Designing an antibody Fv against the copper chaperone CopZ

The CopZ target sequence: MTAETDTPQTTDSCCSPAGSCHGGAADVRIEPTAQTTAVYEVKGMTCGHCEGAVSSEIAEIAGVTSVEAVAATGQVTVTSEAPLTEEAVRAAVDEAGYELVGRTA

The starting antibody: VH: EVQLVQSGAEVKKPGSSVKVSCKASGYTFTGNIMHWVRQAPGQGLEWIGEIFVRSSMTNYNQKFKDRATLTVDKSTSTAYMELSSLRSEDTAVYYCAREIRVKLQGFALDIWGQGTLVTVSS VL: DIQMTQSPSSVSASVGDRVTITCKASQGVGNYLAWYQQKPGKSPKLLIYAGNNRGSGVPSRFSDSGSGTDFTLTISSLQPEDFATYFCQQLHDYPETFGGGTKVEIK

Structure prediction before any mutation:
Amino acid sequence: MTAETDTPQTTDSCCSPAGSCHGGAADVRIEPTAQTTAVYEVKGMTCGHCEGAVSSEIAEIAGVTSVEAVAATGQVTVTSEAPLTEEAVRAAVDEAGYELVGRTA
Amino acid sequence: EVQLVQSGAEVKKPGSSVKVSCKASGYTFTGNIMHWVRQAPGQGLEWIGEIFVRSSMTNYNQKFKDRATLTVDKSTSTAYMELSSLRSEDTAVYYCAREIRVKLQGFALDIWGQGTLVTVSS
Amino acid sequence: DIQMTQSPSSVSASVGDRVTITCKASQGVGNYLAWYQQKPGKSPKLLIYAGNNRGSGVPSRFSDSGSGTDFTLTISSLQPEDFATYFCQQLHDYPETFGGGTKVEIK
Repeated sequence: MTAETDTPQTTDSCCSPAGSCHGGAADVRIEPTAQTTAVYEVKGMTCGHCEGAVSSEIAEIAGVTSVEAVAATGQVTVTSEAPLTEEAVRAAVDEAGYELVGRTA
Repeated sequence: EVQLVQSGAEVKKPGSSVKVSCKASGYTFTGNIMHWVRQAPGQGLEWIGEIFVRSSMTNYNQKFKDRATLTVDKSTSTAYMELSSLRSEDTAVYYCAREIRVKLQGFALDIWGQGTLVTVSS
Repeated sequence: DIQMTQSPSSVSASVGDRVTITCKASQGVGNYLAWYQQKPGKSPKLLIYAGNNRGSGVPSRFSDSGSGTDFTLTISSLQPEDFATYFCQQLHDYPETFGGGTKVEIK
């Protein structure tokens, strides 16, 4: 059984769909500007200020690079350097005064 | 007790700038939102903008977007409103006001500073 | 911008009278409406907001009703300390806007 390597590389990417990682090398690729996008549904966000409140709190989660909250749909699109935990997003939405329904994308 | 204490009155020339301070105490400053509102003599209230203290994200009344700047200093629990290119019609009392929010229901401005008179005279 | 039309602009009333102030929004604002009292030379004081939420220390004689576009503030039994100007504010859309005010004068 092989322990996971803690590679110090600052620039990595995921393996391609075809499994292009070379020979199972313990190489984790993380692109310095790589971004992950997720879409959440937020309950109670029915005004422009509501959008600002949700956006402001989510923007403070470590690694978040952009937030777009849309009251008309209740959807919040979050771009980040790495995937966010649902717990972190829920805490931010709760702090803003609203309720996270869940992730839709 | 919860207080917002503003800087003192100012007399300004047209074309200059003013920066009004608003020192908060008695509550968690960073978890809140600060609004700025003005009232010209004998007139109603006009919303200037807001700042989300934690993120420093701002929203402005478009009327002031090119001239107003809202900032915060979290270390001193102080909010600032700067208004540039002053005109005589900017003569008003300027208020900071904190937001109170009821989850899923709404919000309002529950604590107001004492006001800062800014007089712009030629 | 959402215009808030407040009426009457002034009212003279006696202690004990029921005073009614109305505020009409040019578009629906849901329950994102607040009422403020302002006395001469003082900051506004929050009365009622978001349908039925009461500011700190606000007497029960103040109540509001309405939603959407038409809102009413009622003072059920006017007291001498209720001499003031009253404002509504919509907080639904940017920019947040205030009504023009209603000056309540005690006869």

The site on CopZ runs from a loop carrying T46 and C47 into a helix bearing H49, S56 and the acidic E57 and E60. A second stretch, D94 to E99, completes it. Antibody residues take the prefix H: for the heavy chain or L: for the light chain and are numbered sequentially along each, while unprefixed residues belong to CopZ.

All structures and outcomes here come from computer prediction, and none has been confirmed by experiment. Each step makes one swap in the template, the best design so far.

1. The first swap is F to P at position H:107, in the third heavy-chain loop, where the phenylalanine rests against H49. It is predicted to weaken binding. Proline still meets H49, but H:I33 and H:F52 lose touch with that histidine, and new contacts around E95, Y98 and E99 do not compensate. The large ring probably helps shape the space around H49.

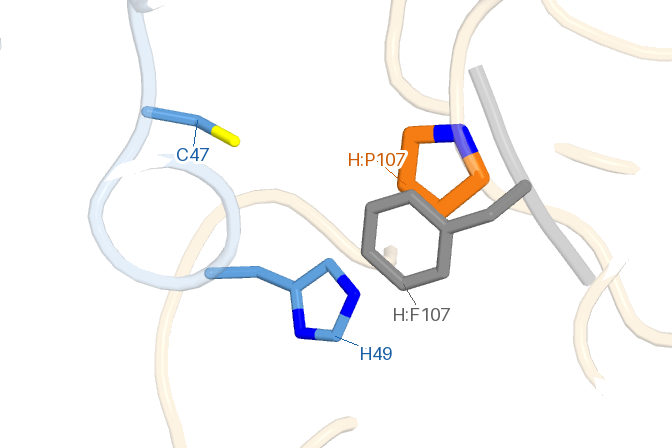
F to P at H:107 near C47 and H49, with the old side chain in gray, the new one in orange and target residues in blue. The close-ups each come from a single predicted structure, whose polar contacts are dashed; a bond that most other predictions lack is treated as absent in the text.

2. In the second heavy-chain loop, E to L at position H:50 replaces a glutamate that hydrogen-bonds to H49. The design is predicted to bind better and becomes the template. Leucine only grazes H49, while H:F107 gains contact with C47, H:L104 with E99, and H:R54 settles against E95. Burying a charge beside H49 may have cost more than the hydrogen bond repaid.

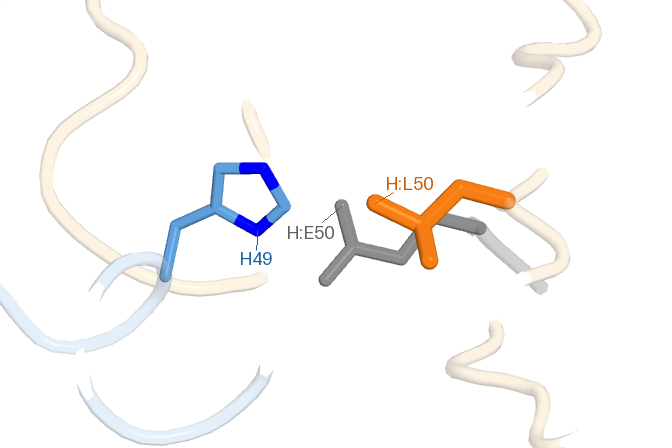
E to L at H:50, beside H49.

3. The serine in the same loop hydrogen-bonds to S56 and touches E60. With S to H at position H:55, the antibody is far less likely to bind, by the model. Histidine makes hydrogen bonds to E57 and E60, but its neighbor H:R54 loses its close fit against E60 and E95. The larger side chain seems to win its contacts at the arginine's expense.

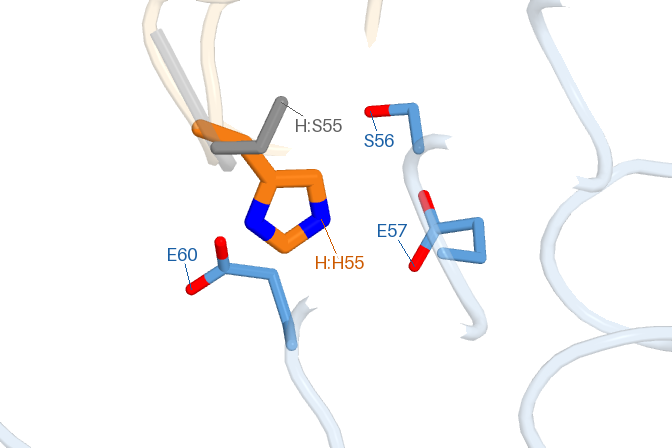
S to H at H:55, with S56, E57 and E60.

4. Next comes R to Y at position H:101, in the third heavy-chain loop, where arginine lies against A96 and hydrogen-bonds to its backbone. The result is far inferior by the score. Tyrosine bonds to the backbone of G97 instead, H:L104 loses its own backbone bond there along with its Y98 contact, and the salt bridge from H:K103 to D94 disappears. The ring apparently dislodges the neighboring part of the loop.

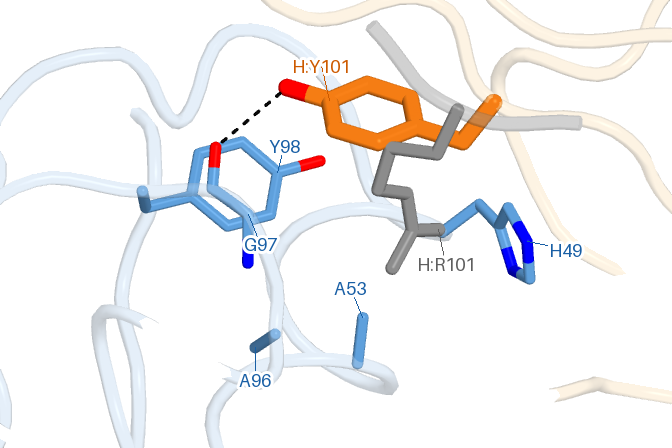
R to Y at H:101, with H49, A53, A96, G97 and Y98.

5. F to W at position H:52 enlarges a ring in the second heavy-chain loop that lies across H49, G52, A53 and S56. This is predicted to weaken binding greatly. Tryptophan touches the same residues, and only the close fit of H:R54 against E95 is lost, so the contacts explain little. The bigger ring may sit poorly on this face of the helix.

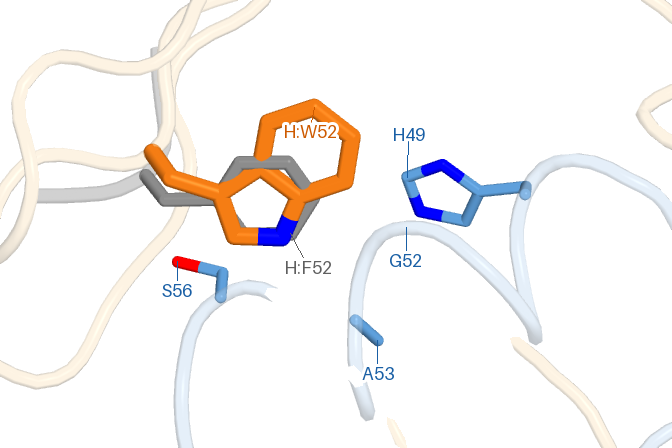
F to W at H:52, with H49, G52, A53 and S56.

6. In the third light-chain loop, E to M at position L:96 replaces a glutamate that hardly reaches H49. The swap is predicted to strengthen binding, and it joins H:L50 in the template. Methionine nestles against H49, with no other contact changing. A flexible, uncharged side chain plausibly covers the histidine ring better than a carboxylate that gives up water without making a useful bond.

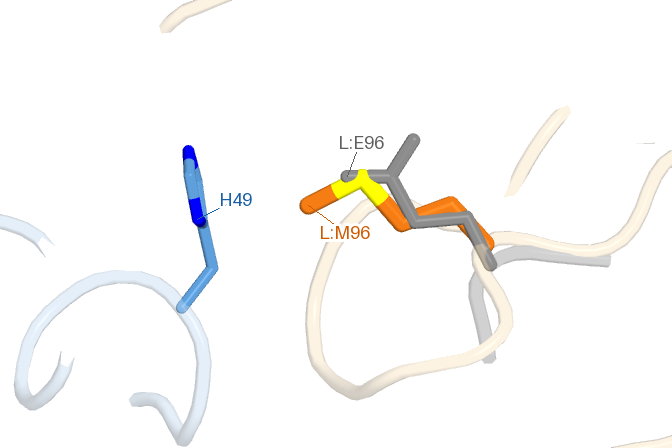
E to M at L:96, beside H49.

7. A tyrosine in the first light-chain loop hydrogen-bonds to T46 and covers T46, C47 and C50. After Y to A at position L:32, the design is predicted to bind worse. Alanine has no lasting contact with CopZ, and a bond gained between L:H92 and the T46 backbone does not make up the difference. A methyl group is presumably too short to reach the cysteines.

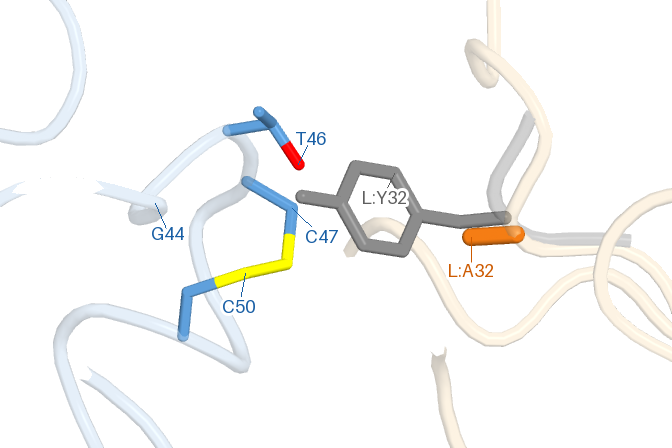
Y to A at L:32, with G44, T46, C47 and C50.

8. R to G at position H:54 removes a side chain that forms salt bridges with E57 and E95 and leans on E60. By the model, this antibody is less likely to bind. Glycine merely brushes E60, and the third heavy-chain loop also loses its D94 salt bridge and G97 backbone bond. The arginine likely both complements the acidic patch and steadies the neighboring loop's hold.

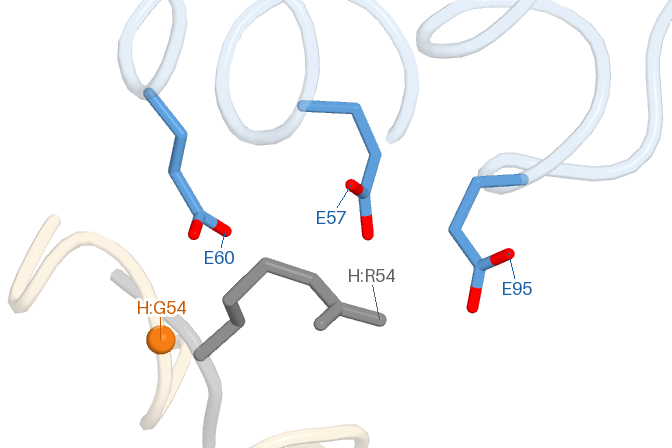
R to G at H:54, with E57, E60 and E95.

9. Back in the third light-chain loop, L to H at position L:91 changes a leucine in only faint contact with C47 and H49. The variant is predicted to bind far worse. Histidine's contact is just as faint, but H:F107 loses C50, H:L104 loses E99, and H:R54 fits less closely against E95. The effect looks indirect: leucine may support the surrounding loops in a way that a polar ring cannot.

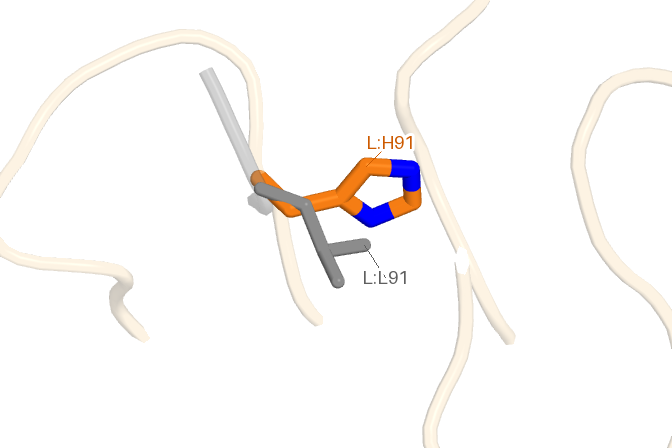
L to H at L:91, with no target residue close enough to be drawn.

10. Farther along that loop, Y to I at position L:94 replaces a tyrosine that both touches H49 and hydrogen-bonds to it. Predicted binding weakens sharply. Isoleucine makes no stable contact with the target. Being shorter and without a hydroxyl, it probably cannot do either of the tyrosine's jobs, which suggests that hydrophobic character alone is not enough near H49.

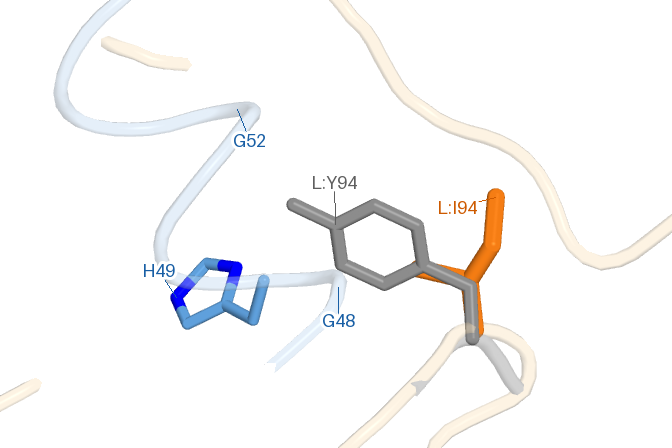
Y to I at L:94, with G48, H49 and G52.

11. K to R at position H:103 alters a third-loop lysine that forms a salt bridge with D94 and sits against G97. Predicted binding is about the same, and the template keeps lysine. Arginine preserves the salt bridge and trades the G97 contact for a hydrogen bond to the Y98 backbone. A positive charge within reach of D94 may matter more than the group that carries it.

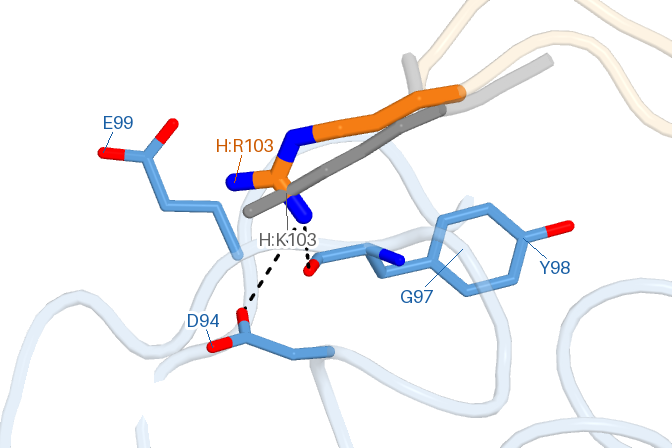
K to R at H:103, with D94, G97, Y98 and E99.

12. Y to T at position L:32 returns to the tyrosine that bonds to T46 and lies over C47 and C50. By the score, the design is inferior to the template. Like alanine, threonine keeps no steady hold on CopZ, and the other contacts are unchanged. It has a hydroxyl, but probably carries it too close to the backbone to reach T46.

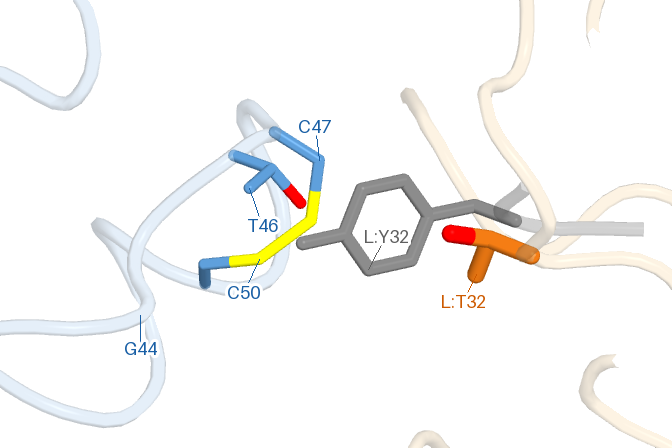
Y to T at L:32, with G44, T46, C47 and C50.

13. F to W at position H:52 comes up again, now with L:M96 in the template and the phenylalanine still spanning H49, G52, A53 and S56. Once more the design is predicted to bind much worse. Tryptophan keeps those partners, and this time the only loss is between H:L104 and E99. The contacts again offer no clear cause, though the repeat suggests a preference for the smaller ring.

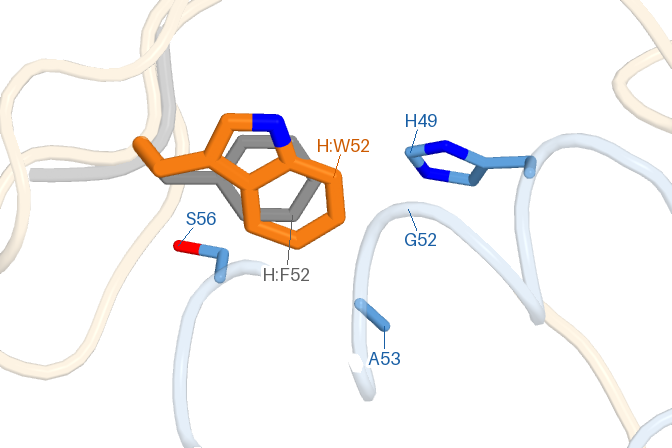
F to W at H:52, shown with H49, G52, A53 and S56.

14. F to T at position H:107 replaces a ring that by now touches C47 and C50 as well as H49. The model makes this variant less likely to bind. Threonine only skims H49, and L:Y32 no longer rests on T46, although H:R101 gains a salt bridge with E57. Together with the proline result, this points to a need for a large hydrophobic surface here.

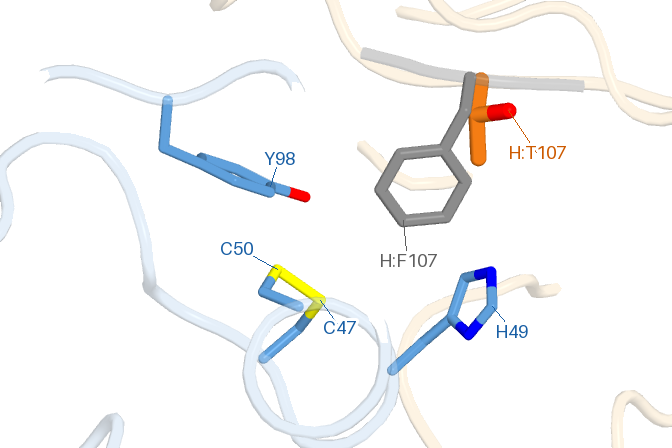
F to T at H:107, with C47, H49, C50 and Y98.

15. Y to N at position L:32 puts an amide in place of the ring that contacts T46, C47 and C50. The swap is predicted to weaken binding. Asparagine keeps a hydrogen bond to T46 and still meets C47, but no longer covers T46 or C50. Since alanine and threonine also fall short, the tyrosine's broad ring seems to contribute beyond its hydrogen bond.

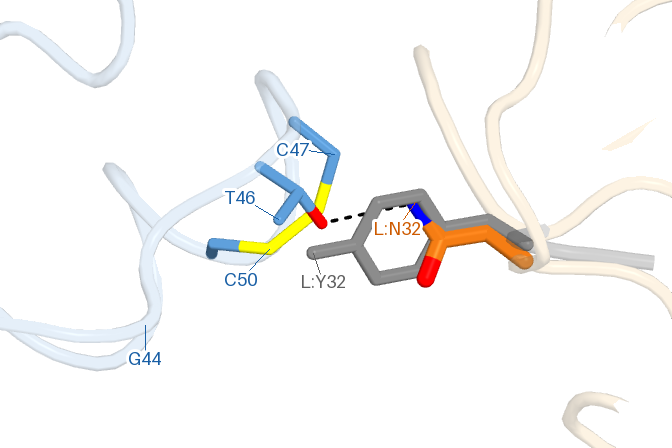
Y to N at L:32, with G44, T46, C47 and C50.

The best design is the template from step 6, carrying E to L at position H:50 and E to M at position L:96. It is predicted to bind far better than the starting antibody, and its interface is modelled with confidence.

Its sequence: VH: EVQLVQSGAEVKKPGSSVKVSCKASGYTFTGNIMHWVRQAPGQGLEWIGLIFVRSSMTNYNQKFKDRATLTVDKSTSTAYMELSSLRSEDTAVYYCAREIRVKLQGFALDIWGQGTLVTVSS VL: DIQMTQSPSSVSASVGDRVTITCKASQGVGNYLAWYQQKPGKSPKLLIYAGNNRGSGVPSRFSDSGSGTDFTLTISSLQPEDFATYFCQQLHDYPMTFGGGTKVEIK

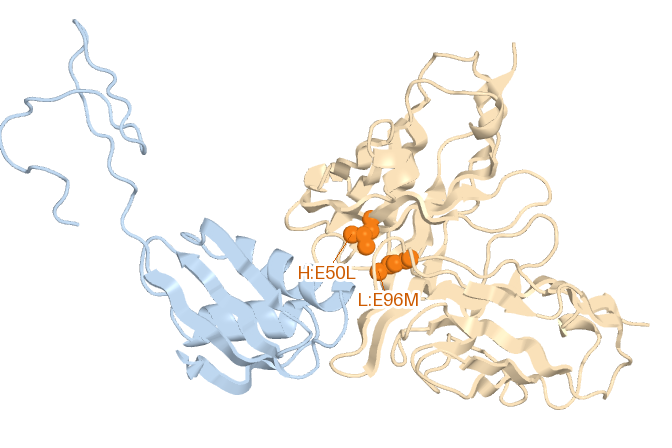
The final complex, with CopZ in pale blue, the antibody in pale orange and the changed side chains H:L50 and L:M96 as orange spheres.

Against CopZ, the predictions favor enclosing H49 in aromatic and nonpolar side chains: phenylalanine at H:52 and H:107, tyrosine at L:94 and methionine at L:96, with leucine nearby at H:50. Both gains come from replacing a glutamate near this histidine with a nonpolar residue. The pocket still has polar partners, since H:E99 and L:Y94 hydrogen-bond to H49. Next to it, the patch of T46, C47 and C50 is best served by tyrosine at L:32 among the residues tried.

On the acidic side, the predictions favor positive charge, with arginine at H:54 for E57 and E95 and either lysine or arginine at H:103 for D94. H:R101 and H:L104 secure the target backbone at A96 and G97.

The swaps to avoid, by the model, are tryptophan at H:52, histidine at H:55 or L:91, tyrosine at H:101, glycine at H:54, and smaller nonaromatic residues at H:107, L:32 or L:94. A new hydrogen bond appears to be worth little when it costs the neighboring residues their hold on the target.